# Reviewing a minibinder against a 4-hydroxybenzoyl-CoA thioesterase family active site

The binder covers an exposed strand edge, a neighbouring helix and nearby loops on its target, a 4-hydroxybenzoyl-CoA thioesterase family protein from Pseudomonadota. All structures and outcomes here are computed predictions, untested by experiment.

Target sequence: MDANATVVTPIRVRGYHLDGYGHVNNARYLEFLEEGRWDYFDRHPDLAEVVRRERLGFVVVNLNLDYRRPAVAGDDLEVVTSIAEIGTRRMRIRQRIRHAVSGRAVADADLTFLLMDFSTQRAVTIEGEVRDRLAALVVAS

Starting binder, 64 residues: MRLRKAKVIVPQPNGGILDIELVRDLDTGGLRTTITYRPKPISEKEAVEALFKVLERLPPEFHV

Predicted starting complex, target first:
Amino acid sequence: MDANATVVTPIRVRGYHLDGYGHVNNARYLEFLEEGRWDYFDRHPDLAEVVRRERLGFVVVNLNLDYRRPAVAGDDLEVVTSIAEIGTRRMRIRQRIRHAVSGRAVADADLTFLLMDFSTQRAVTIEGEVRDRLAALVVAS
Amino acid sequence: MRLRKAKVIVPQPNGGILDIELVRDLDTGGLRTTITYRPKPISEKEAVEALFKVLERLPPEFHV
């Protein structure tokens, strides 16, 4: 049983995140999303161990990011990360960024990953123990 | 529906490419960024750097 299928990662916006328009730059949101995914795997060390042991890695092949509302320095944001779907060779991860206090949407993202075998440098079928652990974490919408 | 689109192909040193598309919906004010990575794995740091550079050359309607 894994009680943390959805991971919430806090981010405090700093001045260096802003562009000349006074808002968080488009590209900084990609960094916030990545922080959420690292935090996700930090909170699932059993999954991380299987991936490392089998010499596997997740590689992103598609990202869709919808910007809803700007963020400014001093804002407290939350990156909400969950696994949306596991196919035969692809995995979809859903991420949402929101203001921590109000809950207002800042950005919504869908990402598609392949599972890579680093010893062969080829994408592989998502199967076996890694699939079992991922499947236990899927949050259907 | 009134859309403004920018599409930029960004080659990467490892032989992969980033296909970056930005779509501003003029009726709702929404902005969508789509990044497709092919055929080689590319670090997310490289994607961040590429998007920063692309945005420097795009009109303000593609900035958030």
């Amino acid at each position: 049983m894994d009680a943390n299928a959805t991971v919430v990662t806090p981010i405090r916006v700093r001045g260096y995140h802003l562009d000349g328009y006074g808002h968080v730059n488009n590209a900084r949101y990609l960094e916030f999303l990545e922080e959420g995914r690292w935090d996700y795997f930090d909170r699932h060390p059993d999954l991380a161990e299987v991936v490392r042991r089998e010499r596997l890695g997740f590689v992103v092949v598609n990202l869709n990011l919808d910007y809803r509302r700007p963020a400014v320095a001093g804002d407290d944001l939350e990156v909400v990360t969950s696994i949306a779907e596991i196919g035969t060779r692809r995995m979809r991860i859903r991420q949402r960024i929101r203001h921590a206090v109000s809950g207002r949407a800042v950005a919504d993202a869908d990402l598609t990953f392949l599972l890579m075998d680093f010893s062969t440098q080829r994408a592989v079928t998502i199967e076996g123990e890694v699939r079992d652990r991922l499947a236990a974490l899927v949050v259907a919408s | 529906m009134r859309l403004r689109k920018a599409k930029v192909i960004v080659p990467q040193p490892n032989g992969g490419i980033l296909d970056i598309e930005l779509v501003r919906d003029l009726d709702t004010g929404g902005l969508r960024t789509t990044i497709t990575y092919r055929p080689k794995p590319i670090s997310e740091k490289e994607a961040v750097e590429a998007l920063f550079k692309v945005l420097e050359r795009l009109p303000p309607e593609f900035h958030v």

The binder's third strand, from Leu31 to Tyr37, pairs with the backbone of target Tyr67, Leu65, Leu63 and Val61. Its first helix lies against the target helix spanning Asn26 to Arg37, and its tail reaches target Tyr21 and Asn26. Each step edits the parent, the best binder so far.

## Step 1: p.Phe62Ser

In the binder's tail, Phe62 makes a backbone hydrogen bond to target Asn26. Swap in serine and the binder ends up weaker in the prediction. That bond survives, and binder Thr33 gains packing and a hydrogen bond with target Tyr67, so the contacts do not explain the decline.

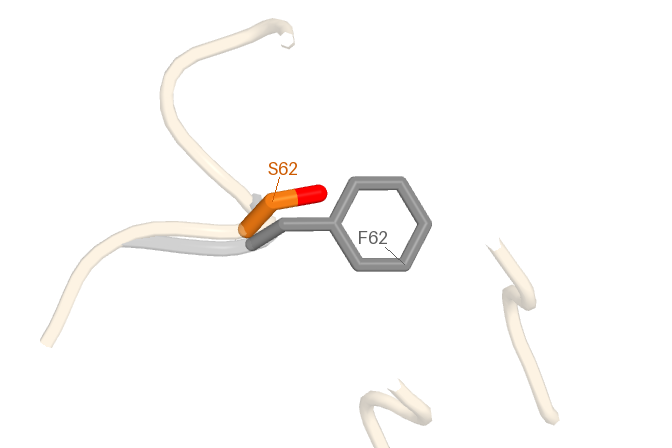
p.Phe62Ser, with the old side chain gray and the new one orange; target residues, blue in close-ups, are too distant to appear here. Only one of the repeated predictions is pictured each time, with dashes for its possible hydrogen bonds; the text counts only contacts that most of the models share.

## Step 2: p.Glu44Lys

Binder Glu44, on the helix, forms a salt bridge with target Arg37 and touches target Val60 and the like-charged Glu34. The lysine form is predicted to grip less tightly. It keeps only the Glu34 contact, while binder Pro41 reaches target Met116. A positive charge may sit poorly beside target Arg37.

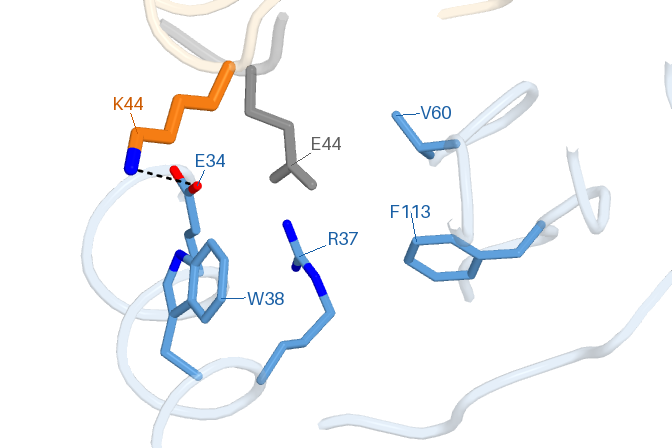
p.Glu44Lys beside target Glu34, Arg37 and Val60.

## Step 3: p.Ile35Tyr, p.Glu44Trp and p.Val64Gln

Binder Ile35 pairs with target Leu63, Glu44 bridges to target Arg37, and the terminal Val64 touches target Asn26 and Tyr67. Probably, these edits leave the binder binding less tightly. The model finds no reliable placement for it. The larger rings may crowd the interface, but no edit is isolated.

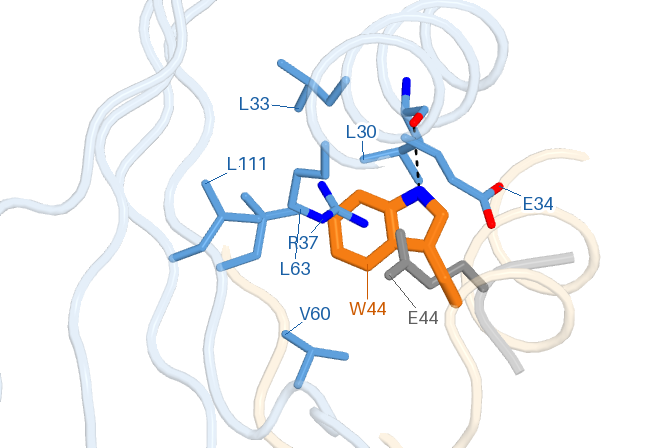
p.Glu44Trp among target Leu30, Glu34, Arg37 and Val60.

## Step 4: p.Arg32His, p.Val48Ala and p.Val64Leu

Binder Arg32 forms a salt bridge with target Asp66, Val48 rests against target Leu30 and Glu31, and Val64 bonds through its backbone to target Asn26. The edits leave the predicted hold looser than the parent's.

His32 hydrogen-bonds to target Asn64 and Asp66, Ala48 adds target Ala27, and Leu64 adds target Tyr29 but loses the backbone bond. Binder Phe52 leaves target Ala27 and Arg28. These losses and the missing salt bridge may outweigh the gains.

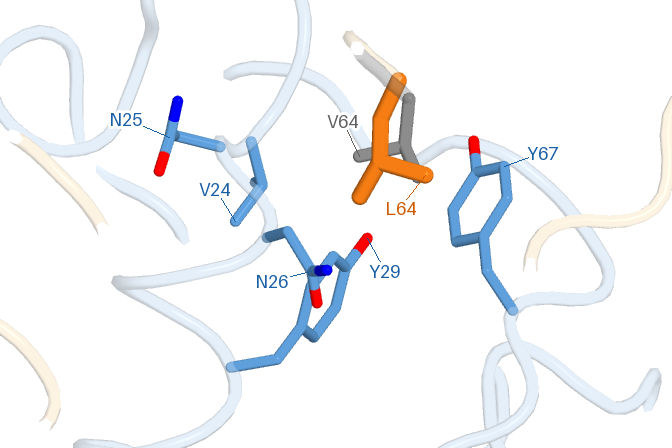
p.Val64Leu near target Asn26, Tyr29 and Tyr67.

## Step 5: p.Leu51Pro

Binder Leu51 nestles against target Asn26, Ala27 and Leu30. Swap in proline and the binder is predicted to end up far weaker. No dependable bound arrangement emerges. Proline lacks the backbone hydrogen a helix needs, so it probably distorts the helix as well as removing leucine's packing.

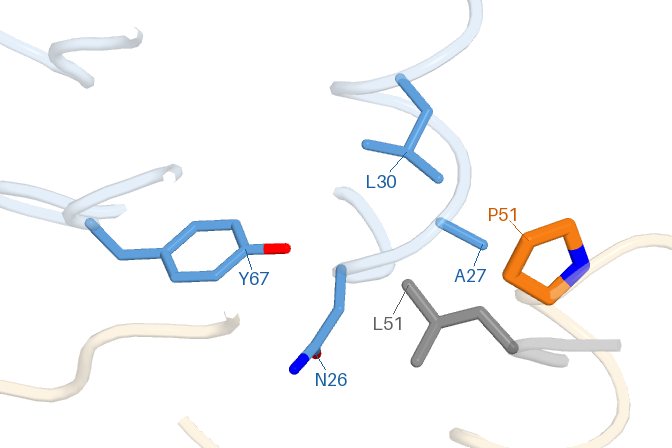
p.Leu51Pro laid onto the parent's pose, beside target Asn26, Ala27 and Leu30.

## Step 6: p.Phe52Tyr, p.Leu55His and p.Val64Ile

Binder Phe52 covers target Asn25, Ala27 and Arg28, while Leu55 and Val64 both touch target Asn26. This form grips less tightly in the model. His55 hydrogen-bonds to target Asn25 and Asn26, and Ile64 adds a backbone bond to target His23. However, Tyr52 loses target Arg28 and binder His63 leaves target Tyr21. The added bonds, which compete with water, may not repay the lost packing.

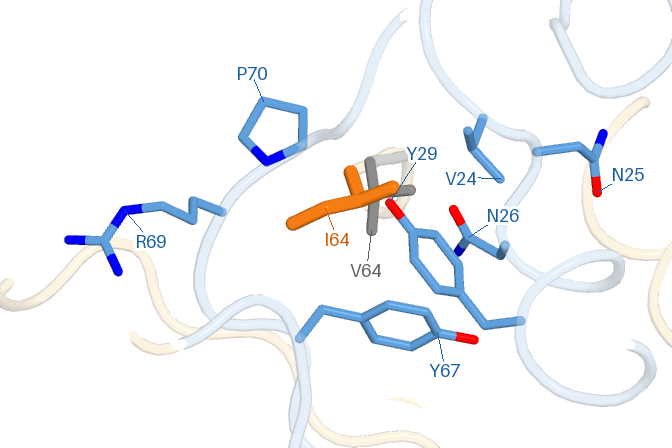
p.Val64Ile beside target Asn26, Tyr67 and Pro70.

## Step 7: p.Glu44Arg

Binder Glu44 touches target Glu34 and Val60 and pairs with target Arg37. Arginine is expected to leave the binder binding less tightly. It forms a salt bridge with Glu34 but gives up the other contacts. As with lysine, a positive charge near target Arg37 may be the cost.

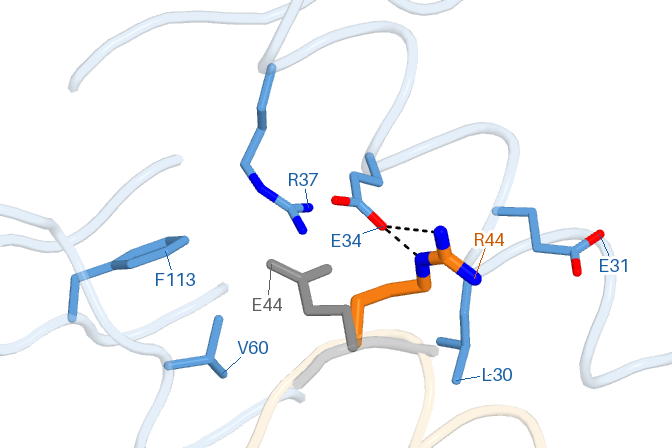
p.Glu44Arg near target Glu34, Arg37 and Val60.

## Step 8: p.Thr36Val, p.Val48Arg and p.Pro60Trp

Binder Thr36 hydrogen-bonds to target Asn62, Val48 meets target Leu30 and Glu31, and Pro60 rests on target Tyr21. The edits leave the computed hold looser. Arg48 gains a salt bridge to target Glu34 and Trp60 stays on target Tyr21, but Val36 has no hydroxyl and loses its bond. That loss may contribute, along with reduced packing by binder Leu51 and Phe52.

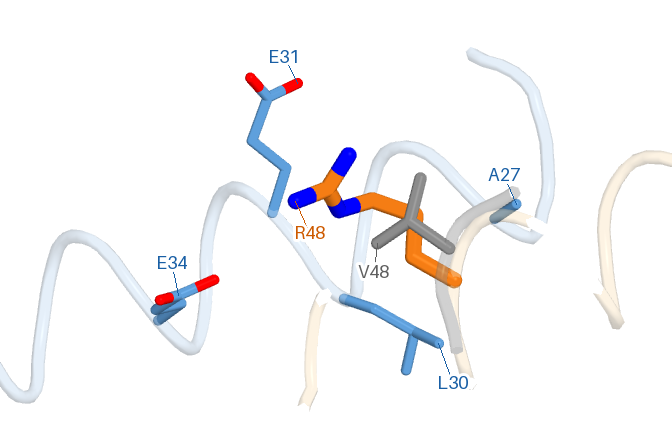
p.Val48Arg against target Leu30, Glu31 and Glu34.

## Step 9: p.Leu31Arg, p.Arg32Lys and p.Val64Leu

Binder Leu31 pairs with target Tyr67, Arg32 bridges to target Asp66, and Val64 touches target Asn26 and Tyr67. Swap in these edits and the modelled binder ends up weaker. Arg31 and Lys32 preserve the strand contacts, but Leu64 touches only target His23, and binder Leu51 and Leu55 leave target Asn26. Loosening around Asn26 is a plausible cause.

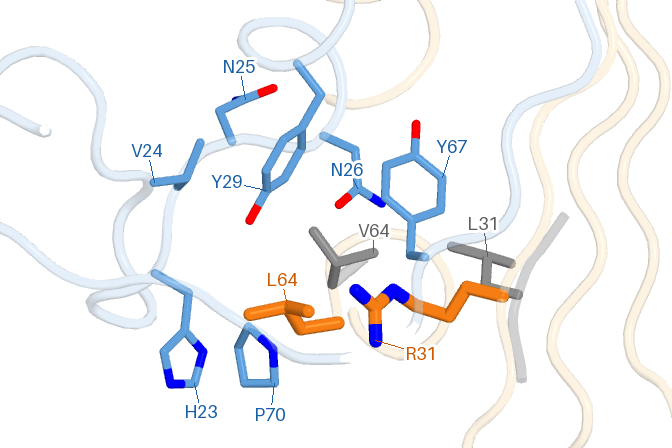
p.Val64Leu and p.Leu31Arg near target His23, Asn26 and Tyr67.

## Step 10: p.Leu55Tyr

Binder Leu55 leans from the helix onto target Asn26. The tyrosine form is predicted to grip about as tightly, and the parent stays. Tyr55 moves to target Asn25 and binder Thr33 bonds to target Asn26, while some packing elsewhere disappears. Gains and losses may cancel.

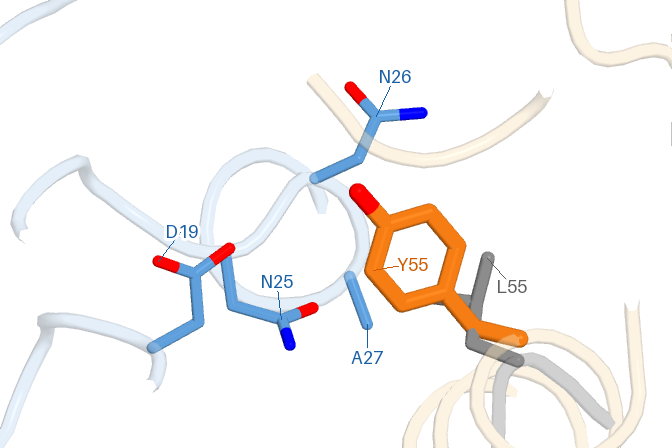
p.Leu55Tyr near target Asp19, Asn25 and Asn26.

## Step 11: p.Leu55Phe

The same leucine, touching target Asn26, now becomes phenylalanine. Probably, this leaves the binder binding about as tightly, and it is not carried forward. Phe55 keeps that contact, binder Leu51 loses it, and binder Ile35 and Val64 gain backbone bonds. Position 55 appears tolerant of either ring.

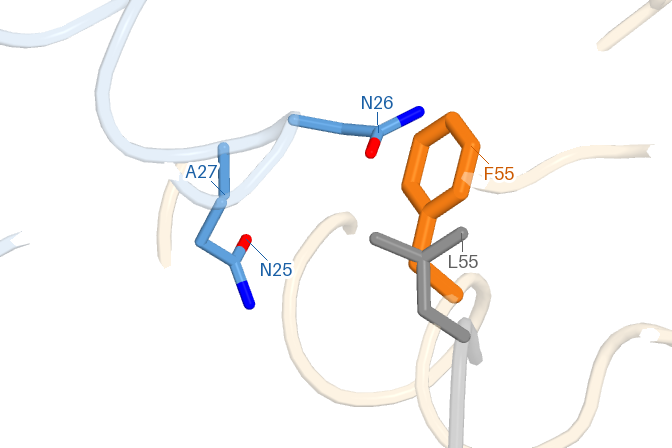
p.Leu55Phe beside target Asn25, Asn26 and Ala27.

## Step 12: p.Lys45Ala

Binder Lys45 sits on the helix with no lasting target contact. Alanine leaves the predicted hold far tighter, and this design becomes the parent.

Ala45 makes no persistent contact either, but binder Thr33 gains a hydrogen bond to target Tyr67, and binder Glu44 no longer holds its charge close to target Glu34. Alanine favors helices and may help this one settle into a better position. The explanation is tentative, and the Thr33 bond alone seems insufficient, since it also appears in steps 1 and 9.

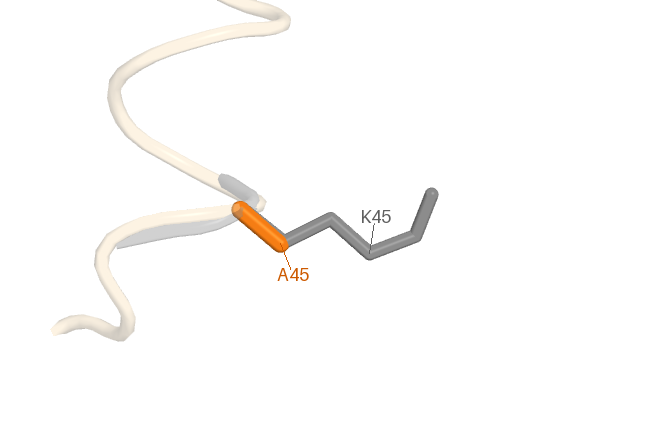
p.Lys45Ala, with no target residue near enough to be drawn.

## Step 13: p.Thr33Tyr, p.Tyr37Leu and p.Ile42Leu

Binder Thr33 bonds to target Tyr67, Tyr37 covers target Val60 and Val61, and the loop residue Ile42 has no regular partner. Swap in these edits and predicted binding ends up far weaker. Strand pairing persists, but Tyr33 trades its Tyr67 hydrogen bond for one to target Asn26. Leu37 loses target Val60, which Leu42 only grazes, and binder Glu44 again nears the charge of target Glu34. Any of these may contribute.

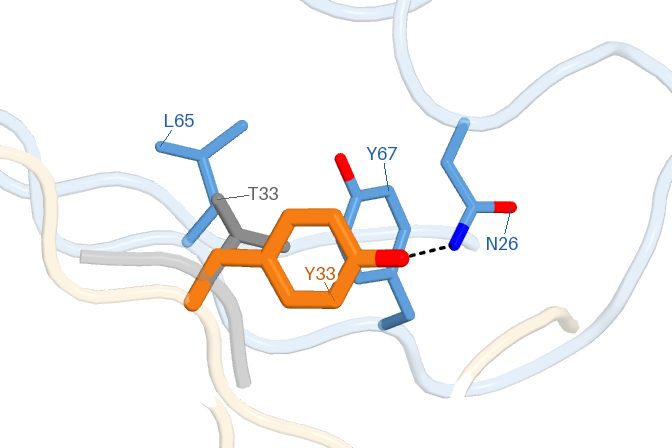
p.Thr33Tyr among target Asn26, Leu65 and Tyr67.

## Step 14: p.Thr33Ile

Binder Thr33 pairs with target Leu65 and hydrogen-bonds to target Tyr67. The isoleucine form grips far less tightly in the model. It keeps the pairing and touches Tyr67 without bonding to it. Packing around target Asn26 thins, and the like-charge approach at binder Glu44 returns. With step 13, this suggests the position suits a small hydroxyl-bearing side chain.

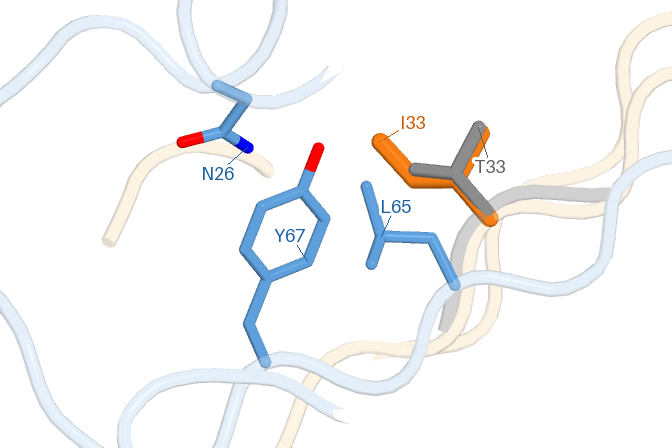
p.Thr33Ile among target Asn26, Leu65 and Tyr67.

## Step 15: p.Glu44Ala, p.Leu51Arg and p.Phe52Ala

Binder Glu44 bridges to target Arg37, while Leu51 and Phe52 cover the patch around target Ala27. Probably, the edits leave the binder binding far less tightly. Its position on the target becomes uncertain. Removing a ring and pushing a charge toward target Leu30 likely spoils the helix's nonpolar face.

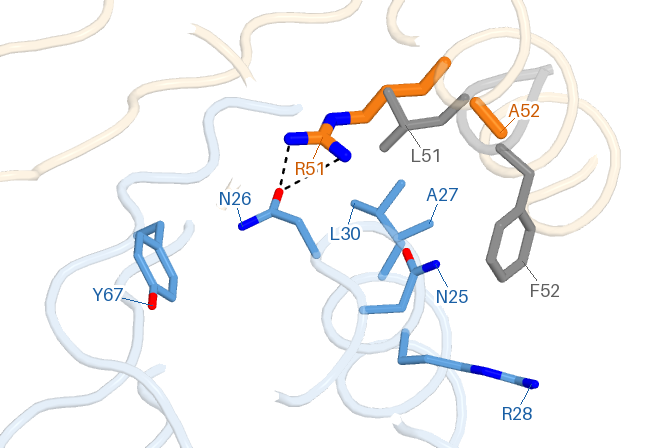
p.Leu51Arg and p.Phe52Ala near target Asn26, Ala27, Arg28 and Leu30.

## Step 16: p.Gly30Tyr, p.Leu31Asp and p.Val64Ile

Binder Gly30 has no stable contact, Leu31 lies against target Tyr67, and Val64 meets target Asn26 and Tyr67. The edits leave the computed hold far looser. Tyr30 merely brushes target Asp66, and Asp31 retains the Tyr67 contacts. Ile64 only skims target His23, and binder Pro60 and Phe62 lose their contacts. Partial release of the tail may explain the drop.

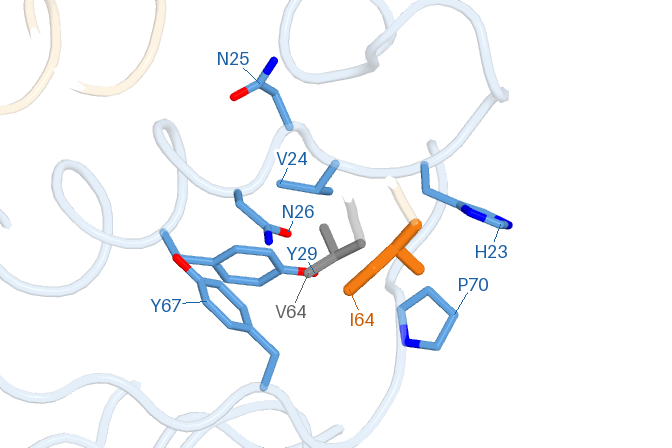
p.Val64Ile near target His23, Asn26 and Tyr67.

## Step 17: p.Leu31Trp

Binder Leu31 meets target Tyr67 through both backbone pairing and packing. Swap in tryptophan and the binder is expected to end up far weaker. The model cannot place it with confidence. The bulky ring may not fit at this end of the paired strands.

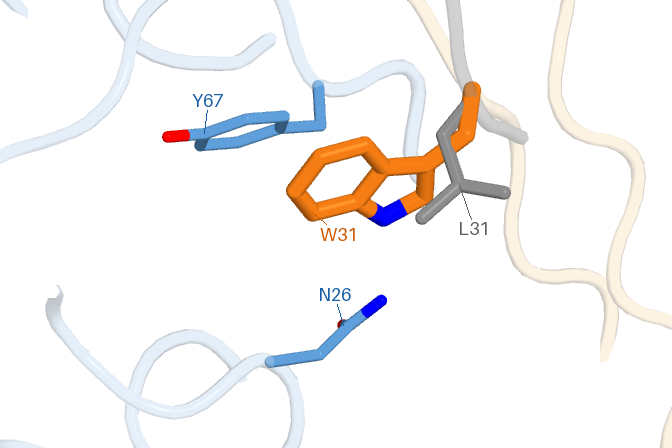
p.Leu31Trp beside target Asn26 and Tyr67.

## Step 18: p.Arg32Phe, p.Ile42Val and p.Phe62Ile

Binder Arg32 bridges to target Asp66, Ile42 lacks a consistent partner, and Phe62 bonds through its backbone to target Asn26. This form is predicted to grip far less tightly. No trustworthy complex results. Phenylalanine cannot replace the salt bridge, which may matter, though the other edits could share the blame.

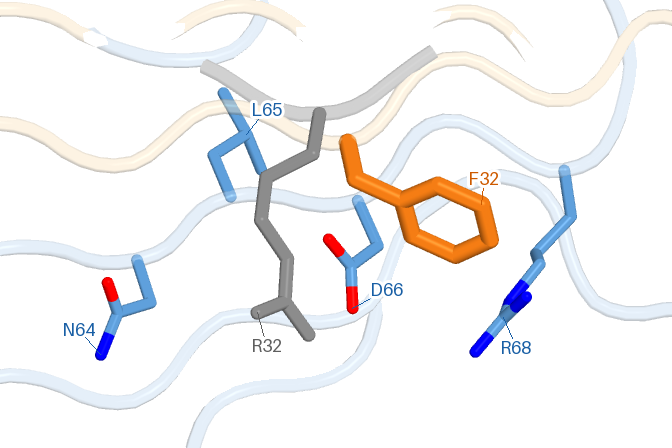
p.Arg32Phe near target Asn64, Asp66 and Arg68.

## Step 19: p.Thr36Asp, p.Leu55Gly and p.Val64Gln

Binder Thr36 bonds to target Asn62, Leu55 touches target Asn26, and Val64 meets target Asn26 and Tyr67. The edits are expected to leave the binder binding more tightly, and all are carried forward.

Asp36 keeps the bond to target Asn62, while Gly55 gives up its contact. Gln64 makes backbone bonds to target His23 and Asn26 and lies against target Tyr67 and Pro70. Binder Ile35 gains packing with target Leu63, and binder Glu44 loses its salt bridge. A better-seated tail may help, but no edit can be credited alone; p.Val64Gln also occurs in the unsuccessful step 3.

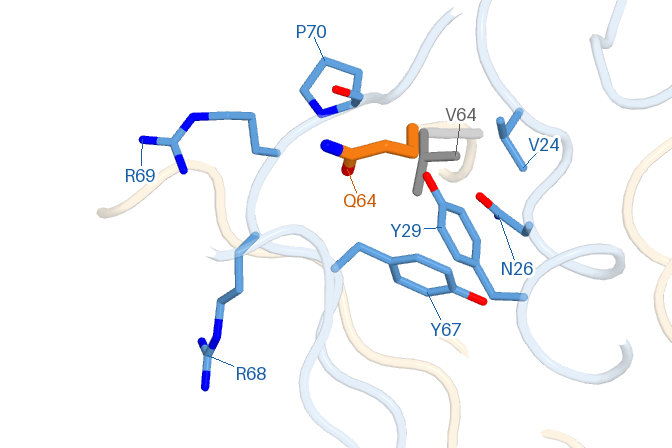
p.Val64Gln beside target Asn26, Tyr67 and Pro70.

## The design with p.Thr36Asp, p.Lys45Ala, p.Leu55Gly and p.Val64Gln

The best design combines steps 12 and 19. It has a confidently modelled interface and is predicted to bind far better than the start.

Final sequence: MRLRKAKVIVPQPNGGILDIELVRDLDTGGLRTTIDYRPKPISEAEAVEALFKVGERLPPEFHQ

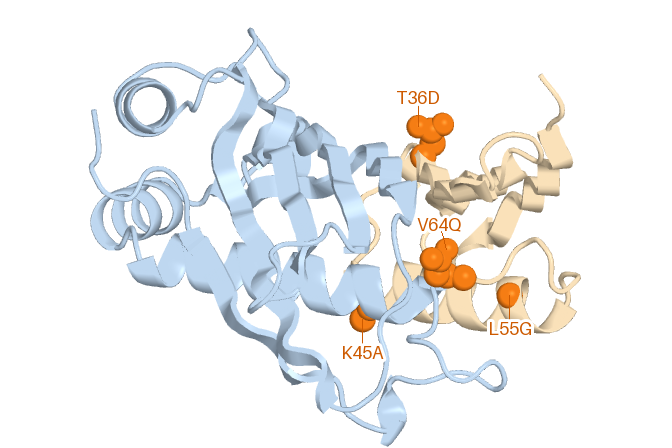
The final complex, with the target pale blue, the binder pale orange and side chains that differ from the start as orange spheres.

## What this target wants from a binder

The predictions favor a strand paired along target Val61 to Tyr67. On that binder strand, they favor leucine at 31, a positive side chain at 32 facing target Asp66, and threonine at 33 bonding to target Tyr67. Polar residues at 34 and 36 meet target Asn64 and Asn62, and an aromatic at 37 covers target Val60. Of these positions, only 31 and 33 are tested alone.

On the binder helix, the favored design keeps nonpolar Val48, Leu51 and Phe52 over target Ala27 and Leu30, with glutamate at 44. Alanine at 45 brings a large predicted gain without a direct contact, whereas position 55 seems permissive. The favored tail holds its backbone against target His23 and Asn26 and covers target Tyr21.

The predictions argue against tryptophan at binder position 31, larger side chains at 33, positive charge at 44, proline at 51 and serine at 62. They also caution against judging an edit by a new hydrogen bond or salt bridge, since several variants gain one and are still predicted to bind more weakly.